Target, the DNA repair protein Rad50 from Arcobacteraceae (possibly a single domain): MITIQMKLKDIIEKIMIPESKTFLNELDEMINNNTSTDDDLEAKKDMEYFLEELQTILKTIDNNQLNDKEAEEIYEKINFMLEMHHNEHLDNEI

Starting antibody Fv: VH: EVQLVQSGPEVKKPGASIKVSCRASGYISPNSVITWVRQAPGQGLEWMGWINLDSGETNSAQKFQGRVTMTTDTSTSTAYMEVRSLRSDDTAVYYCARAFQYLYGPGGFDYWGQGTLVTVSS VL: DIVMTQSPLSLPVTLGQPASISCRSSRGFPTPFSANSLNWFQQRPGQSPRRLIHNAYYRDSGVPDRFSGSGSRTDFTLKISRVEAEDVGVYYCMQEGFRRSTFGQGTKVEIK

In silico complex, binder last:
Amino acid sequence: MITIQMKLKDIIEKIMIPESKTFLNELDEMINNNTSTDDDLEAKKDMEYFLEELQTILKTIDNNQLNDKEAEEIYEKINFMLEMHHNEHLDNEI
Amino acid sequence: EVQLVQSGPEVKKPGASIKVSCRASGYISPNSVITWVRQAPGQGLEWMGWINLDSGETNSAQKFQGRVTMTTDTSTSTAYMEVRSLRSDDTAVYYCARAFQYLYGPGGFDYWGQGTLVTVSS
Amino acid sequence: DIVMTQSPLSLPVTLGQPASISCRSSRGFPTPFSANSLNWFQQRPGQSPRRLIHNAYYRDSGVPDRFSGSGSRTDFTLKISRVEAEDVGVYYCMQEGFRRSTFGQGTKVEIK
Repeated sequence: MITIQMKLKDIIEKIMIPESKTFLNELDEMINNNTSTDDDLEAKKDMEYFLEELQTILKTIDNNQLNDKEAEEIYEKINFMLEMHHNEHLDNEI
Repeated sequence: EVQLVQSGPEVKKPGASIKVSCRASGYISPNSVITWVRQAPGQGLEWMGWINLDSGETNSAQKFQGRVTMTTDTSTSTAYMEVRSLRSDDTAVYYCARAFQYLYGPGGFDYWGQGTLVTVSS
Repeated sequence: DIVMTQSPLSLPVTLGQPASISCRSSRGFPTPFSANSLNWFQQRPGQSPRRLIHNAYYRDSGVPDRFSGSGSRTDFTLKISRVEAEDVGVYYCMQEGFRRSTFGQGTKVEIK
């Protein structure tokens, strides 16, 4: 039986962490090439914190300290984040 | 199930301070936060800030920075919110609500206290 | 801090008719996963607020299916498909982002 904790761990490990690291690498390139803005520096700090939170969620799952309701809400928040990112290119309203 | 019970109503004079308590029962998850929201008479909800019950980390709206202190007592599962230098426009019902601190902000808001009326009058 | 703007601020509705409340944020997403999570709350007269919708789309447990949320980027909507007498109250949107939250001004729904 696939639990919500398993689904959450899977999407974090396979999508959220790799995508976050890719974005951080792009920001680091902009900073190193002196093409970054103040917003890019703020975004880097935010993404580093976001990565720390993702790791904390994984640890909480591994320690059996994340109940079903909490895991479902985090999973829904991740889906919301992914949908908001995708819809940015479509410029649609629902 | 989480229940939040707040301290009773208070009347204060301008310049005084107020400390509202919010006692939580039934917490089982790390990274739970208590969020404080106020509502002046006839007005909307205003987010004040939160405190993480495990770490003691806080964050507050810019408007309240410097006047508001949030603390916890882990032995009693109680969060406290203190507003200093009270003015008449601090008259409001002050609510606490339970949330989860994941991914840039609290999820949850699934349990609310009953509210604490604080009246500031001369 | 992000500003959340609701419209309308007052919404008289005939029983059984639909209602729609708009919420607009002052700022979008600066990173792919820096979310501006949108929640909807109901406050009935004399009561504490109650969350109806979290993360723009997801109905909380026990919330009737006549309530739905939608939206993307900076524009979000709460819809009530058929207003009932118990729906009277004030509705608030609230964004979550960057470790801070902001409520909209509220929309008072009343039966005309």

The site was largely helical. A hydrophobic patch around F50, I57, I78 and M81 was bordered by charged residues, including E53, E73 and K77, and by the Q65–N67 loop. CDR-H3 covered this patch, while CDR-L1 reached toward M16, F23 and H85.

Binder residues carry H: (heavy) or L: (light), target residues have no prefix, and numbering is sequential along each chain. All structures and binding outcomes were computed, and none was measured. Each variant was built on and compared with the reference, the best design so far.

## Variant 1

In our computational screen, H:Y102L with L:F33W was predicted to weaken binding. The tryptophan in CDR-L1 added M47, H85 and a hydrogen bond to S20, but gave up M81. In CDR-H3, the smaller leucine gained E53 and lost L66 and I74, while neighbouring H:L103 left L54 and I57. The lost hydrophobic contact may have outweighed the gains.

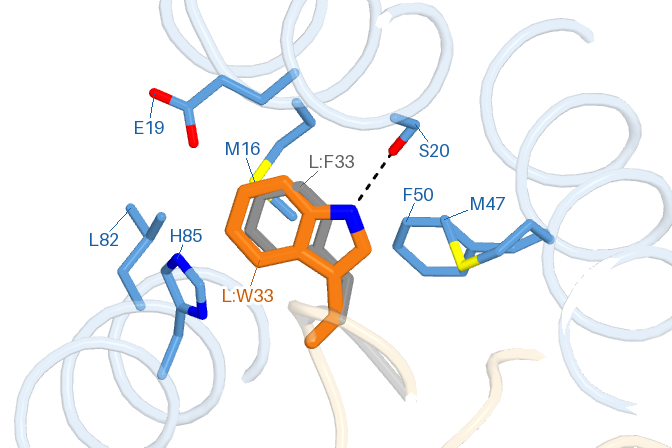
L:F33W near M16, S20, M47 and H85, with the old side chain gray, the new one orange and target residues blue. Each close-up shows one of several predicted models, with close polar atoms joined by dashes; a bond that most other predictions lack is treated as absent in the text.

## Variant 2

Our model suggests that H:G108Y with L:A35Y hinders recognition of the target. The tyrosines found surfaces to rest against, K69 and E73 for H:Y108 and M84 for L:Y35. However, the backbone hydrogen bonds from H:108 to E73 and from H:L103 to K77 disappeared, so the added bulk perhaps unsettled CDR-H3.

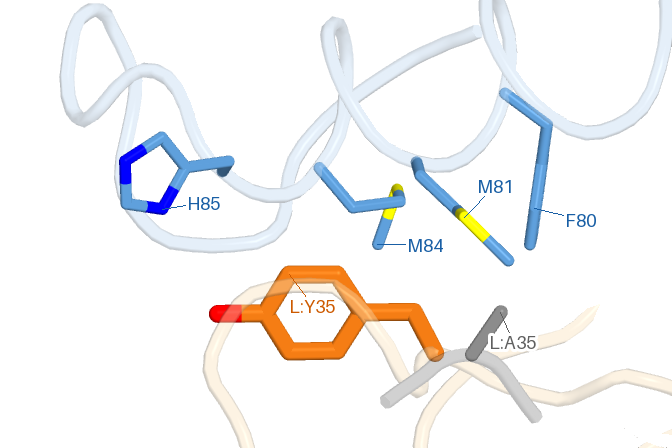
L:A35Y beside F80, M81, M84 and H85.

## Variant 3

H:G107A with H:Y111N: no predicted change in binding. Both CDR-H3 positions were peripheral. Alanine grazed E73 much as glycine had, and asparagine gave up only a marginal contact with K69.

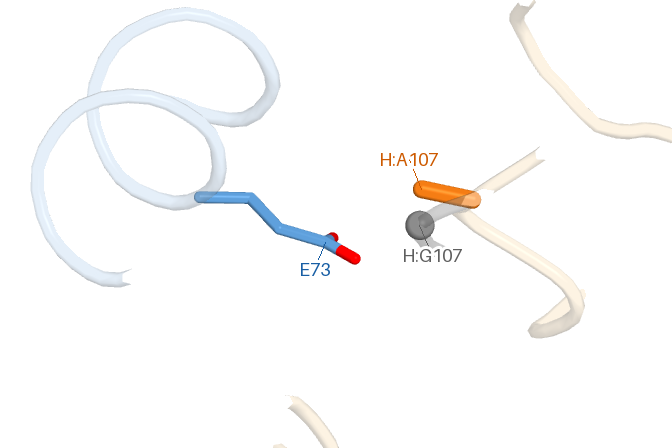
H:G107A beside E73.

## Variant 4

For H:F100R with L:F33W, predicted binding was about on par with the reference. The arginine lost the phenylalanine's contact with E70 and formed no salt bridge despite the acids nearby. The tryptophan again reached M47 and H85. The pose shifted, detaching H:S29 from E70 and H:P30 from Q65, so gains and losses may have cancelled.

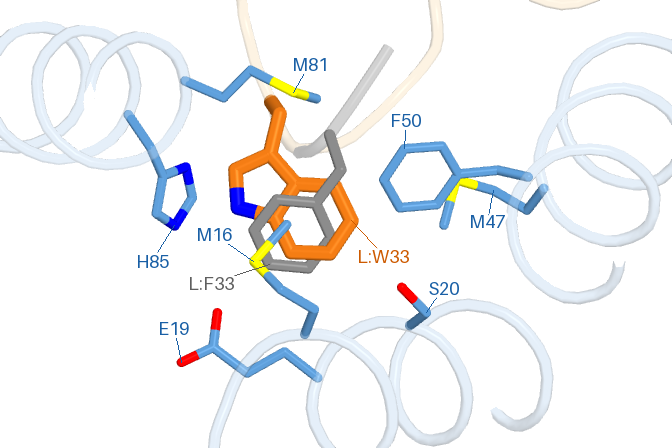
L:F33W among M16, M47, F50, M81 and H85.

## Variant 5

The modelled grip of the H:N31L, L:F33W variant tightened. In CDR-H1, an asparagine that only brushed T56 became a leucine lying against T60 and L66, a good match for their nonpolar surfaces. The tryptophan kept the phenylalanine's partners (M16, E19, F50, M81 and L82), added M47 and H85, and hydrogen-bonded to S20, which phenylalanine cannot do. Since L:F33W had brought no net gain in other pairings, neither substitution could take sole credit. Both were carried forward in the new reference.

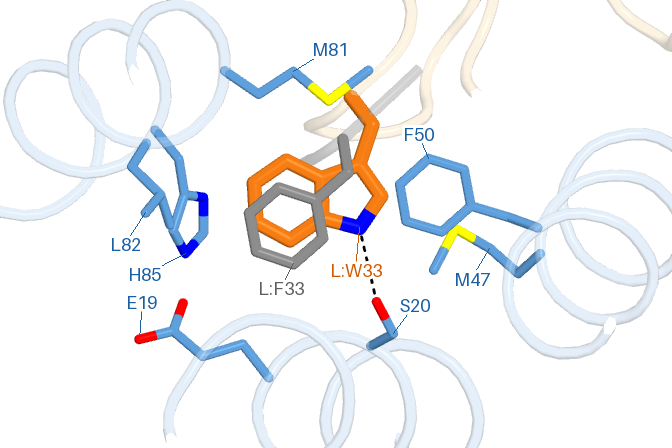
L:F33W among S20, M47, F50, M81, L82 and H85.

## Variant 6

In our screen, H:Y27I with H:L31R was predicted to weaken binding greatly. H:Y27 had touched N67 and hydrogen-bonded to the Q65 backbone, but isoleucine, lacking a hydroxyl, held neither. The charged arginine abandoned T60 and L66. The pose shifted and H:S29 and H:P30 also lost their partners, suggesting that CDR-H1 had anchored this end of the site.

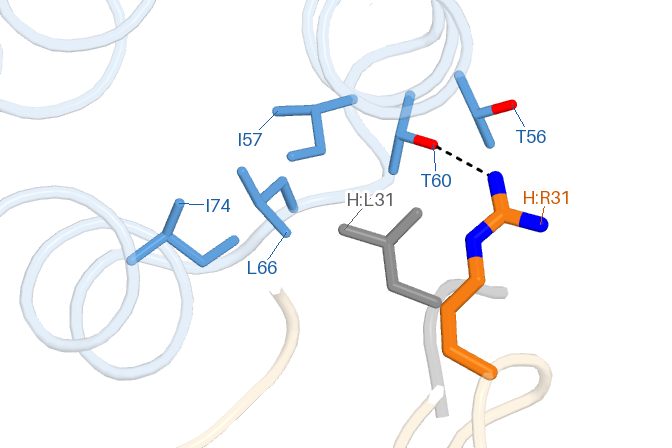
H:L31R near T56, I57, T60 and L66.

## Variant 7

Our model suggests that H:G107P with H:Y111S impairs recognition. Neither new residue kept its predecessor's faint contact, with E73 and K69 respectively, and H:R98 lost a salt bridge to E70. As alanine and asparagine had been tolerated here, proline's rigid backbone was a plausible but unproven cause.

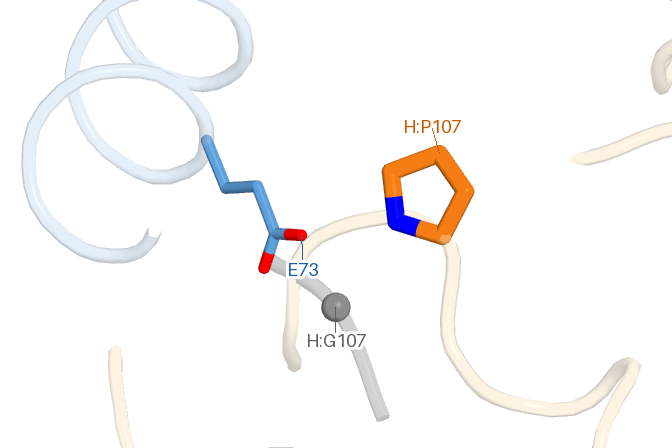
H:G107P near E73.

## Variant 8

H:P106T with L:T31L: a worse binder, by prediction. In CDR-L1, leucine retained F23, A43 and M47 and added D46. In CDR-H3, threonine lost the proline's contacts with I74 and K77, and H:Y102 came away from E53 and I57. The proline may have shaped the loop as well as covering the target.

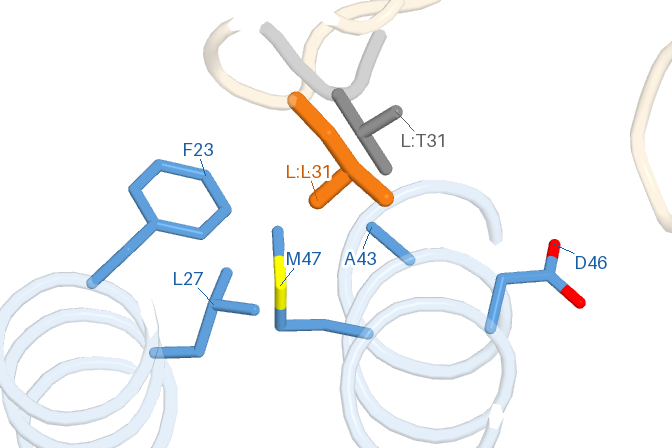
L:T31L among F23, A43, D46 and M47.

## Variant 9

With H:L103Y and L:R99L, predicted binding fell far below the reference. H:L103 had nestled among F50, L54, I57 and I78, while L:R99 in CDR-L3 lay against Y49 and formed a salt bridge with E53. The variant could not be placed reliably, so its contacts were unknown. Tyrosine may have been too large, and leucine could not supply the lost charge.

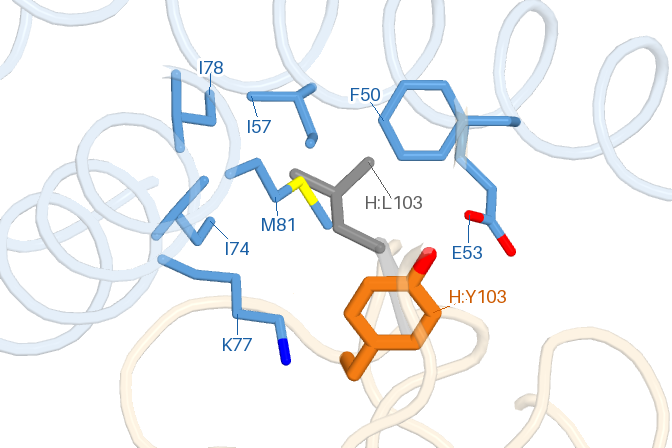
H:L103Y near F50, I57, I78 and M81, with the variant laid onto the earlier design's pose.

## Variant 10

The grip of the H:S29R, L:F98Y variant was predicted to loosen. The CDR-L3 tyrosine kept D46 and added F50. The arginine, though opposite in charge to E70, only skimmed it where serine had made a hydrogen bond, and H:Y27 lost Q65 and N67. A short polar residue may fit this part of CDR-H1 better.

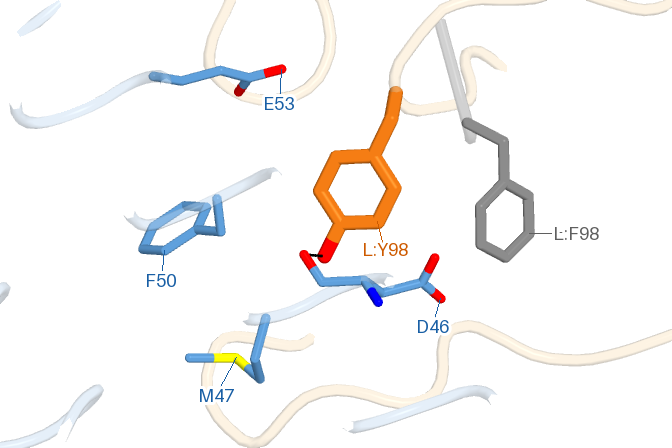
L:F98Y near D46 and F50, with the old binder laid onto the new pose.

## Variant 11

In our screen, H:Y102L with L:E96S was predicted to strengthen binding. H:102 moved from E53, T56 and I57 to F50, a suitable partner for leucine. L:96 in CDR-L3 had no steady contact before or after, although removing its negative charge may have helped against an acidic target. The contacts did not clearly explain the gain, and H:Y102L had also been part of the unfavourable variant 1. This pair was carried into the new reference.

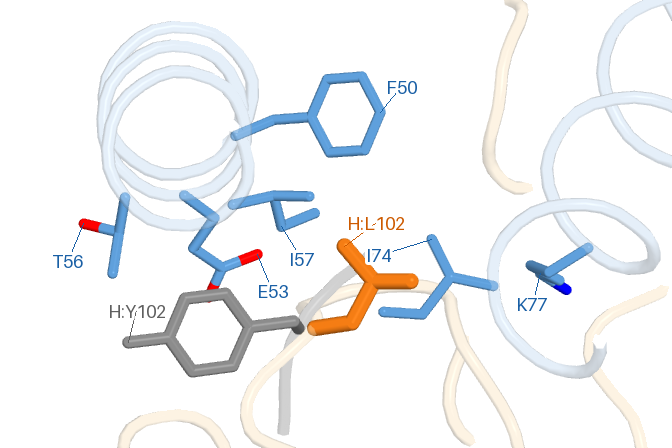
H:Y102L near F50, E53, T56 and I57.

## Variant 12

Our model suggests that L:R27Y with L:T31K severely hinders recognition. Replacing the CDR-L1 arginine removed salt bridges to D39 and E42. The lysine left the nonpolar surface of F23, A43 and M47 to pair with E88, and L:W33 lost E19, S20 and L82. The new salt bridge apparently could not repay this disruption of the loop.

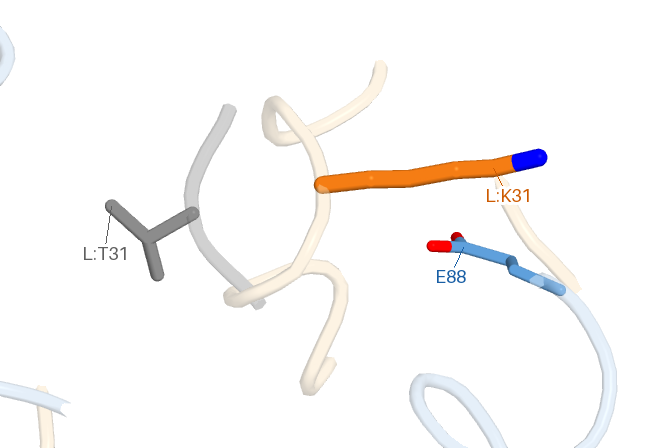
L:T31K beside E88, with the old binder laid onto the new pose.

## Variant 13

H:G108Q with L:Y58L: a better predicted binder. Where glycine had only grazed E73, glutamine lay against it and hydrogen-bonded through both backbone and side chain. Its flexible amide plausibly suited this acid better than the tyrosine of variant 2. In CDR-L2, leucine preserved the contacts with E76 and F80. H:L102 also gained I57, and H:L103 regained L54 and its backbone bond to K77. The substitutions were not tested separately, and both entered the reference.

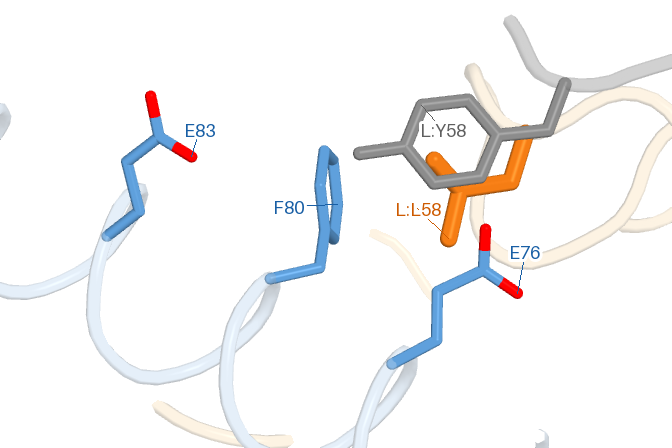
L:Y58L beside E76, F80 and E83.

## Variant 14

H:L103K with L:A35L gave a binder predicted to be looser than the reference. The lysine formed a salt bridge with D46 but vacated F50, L54, I57, K77 and I78, consistent with a charge avoiding a hydrophobic pocket. L:L35 added only a glancing contact with E88.

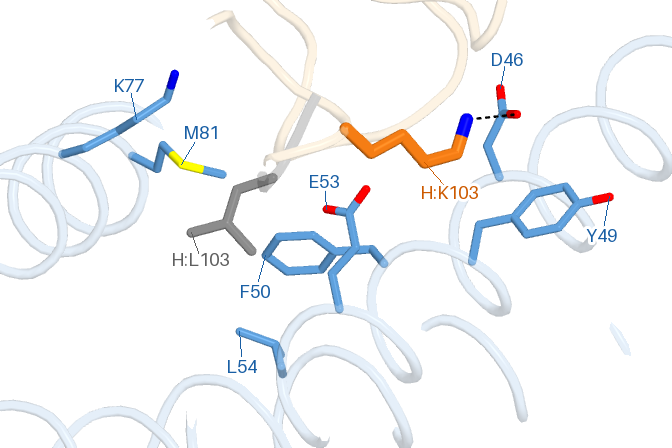
H:L103K near D46, F50, E53 and L54.

## Variant 15

The modelled grip of the H:L103K, H:G107S variant loosened. Lysine again left the pocket for D46, this time without a salt bridge, while serine merely brushed K77 instead of E73. The repeated loss with a different partner pointed to H:L103K as the likely cause.

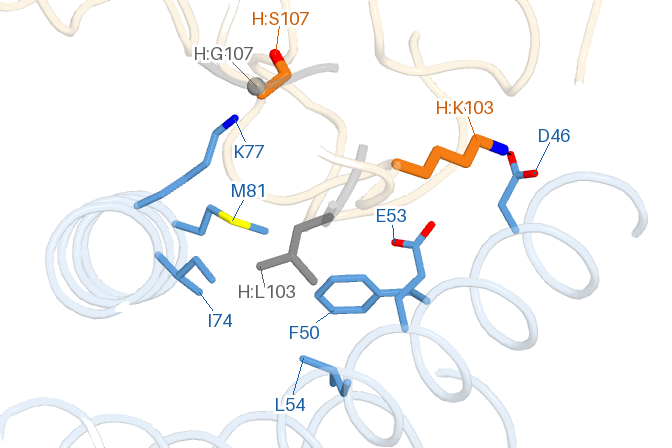
H:L103K and H:G107S, with D46, F50, E53 and K77.

## Variant 16

In our screen, H:S32T with H:G105F was predicted to weaken binding sharply. The CDR-H1 threonine gained only a faint contact with E70. In CDR-H3, the glycine had no steady contact, whereas phenylalanine reached F50, I57, I74, K77, I78 and M81. This came at the expense of H:L103, which lost F50, L54 and I57.

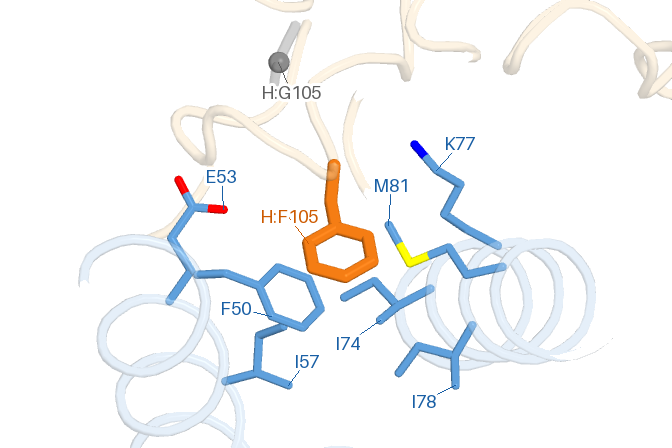
H:G105F among F50, I57, I78 and M81, with the old binder laid onto the new pose.

## Variant 17

Our model suggests that H:A99D with H:G105F strongly hinders recognition. H:99, at the base of CDR-H3, stayed clear of the target as either residue. The phenylalanine again occupied the hydrophobic pocket, and H:L103 lost F50 and L54.

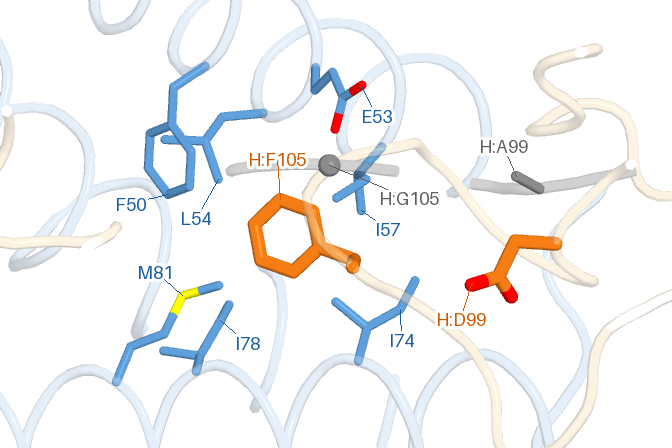
H:G105F in the H:A99D variant, among F50, L54, I57 and I78, with the old binder laid onto the new pose.

## Variant 18

H:G105F with L:F98Y: a far worse predicted binder. The tyrosine lost the contact L:F98 had made with E42, and H:F105 once more displaced H:L103. Large losses with every partner implicated H:G105F. Glycine probably allowed the turn that seated the leucine, and filling the pocket from another position did not compensate.

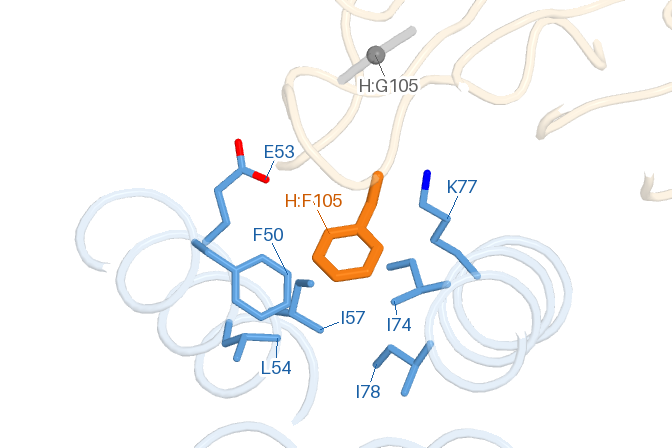
H:G105F among F50, L54, I57 and I78, with the old binder laid onto the new pose.

## Final design

The best design was variant 13: VH: EVQLVQSGPEVKKPGASIKVSCRASGYISPLSVITWVRQAPGQGLEWMGWINLDSGETNSAQKFQGRVTMTTDTSTSTAYMEVRSLRSDDTAVYYCARAFQLLYGPGQFDYWGQGTLVTVSS VL: DIVMTQSPLSLPVTLGQPASISCRSSRGFPTPWSANSLNWFQQRPGQSPRRLIHNAYLRDSGVPDRFSGSGSRTDFTLKISRVEAEDVGVYYCMQSGFRRSTFGQGTKVEIK

It carried H:N31L, H:Y102L, H:G108Q, L:F33W, L:Y58L and L:E96S. It was predicted to bind far better than the start, with moderate confidence in the modelled interface.

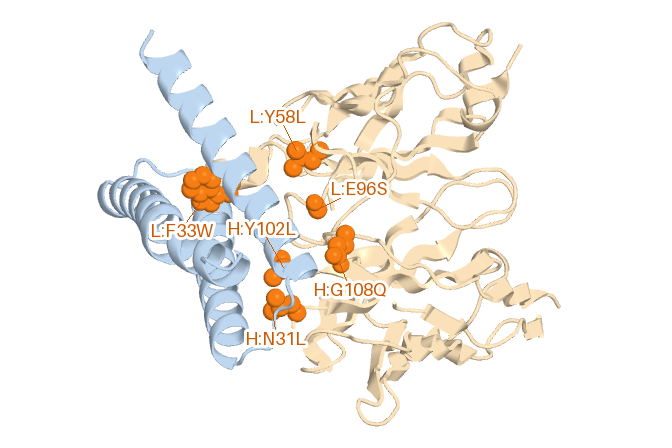
The final complex, with the target pale blue, the binder pale orange and side chains that differ from the start as orange spheres.

## What the target wants

The predictions favoured hydrophobic anchors in both chains: leucine at H:103 in the F50, L54, I57 and I78 pocket, leucine beside it at H:102, and tryptophan at L:33 among M16, M47, M81 and L82, hydrogen-bonded to S20. The best design also had leucines at H:31 against T60 and L:58 against F80, and a small threonine at L:31 against A43 and M47.

Around the rim, they favoured well-placed polar groups: H:Y27 for the Q65 backbone, H:S29 for E70, H:Q108 for E73, and L:R27 for D39 and E42. Neutral serine at L:96, glycine at H:105 and proline at H:106 appeared worth keeping. Because substitutions came in pairs, these individual preferences remained inferences.

The predictions argued against bulk at H:105, lysine or tyrosine at H:103, proline at H:107, and long basic side chains at H:29, H:31 or L:31. Even on this acidic target, variants that traded a hydrophobic contact for a salt bridge were predicted to bind less well.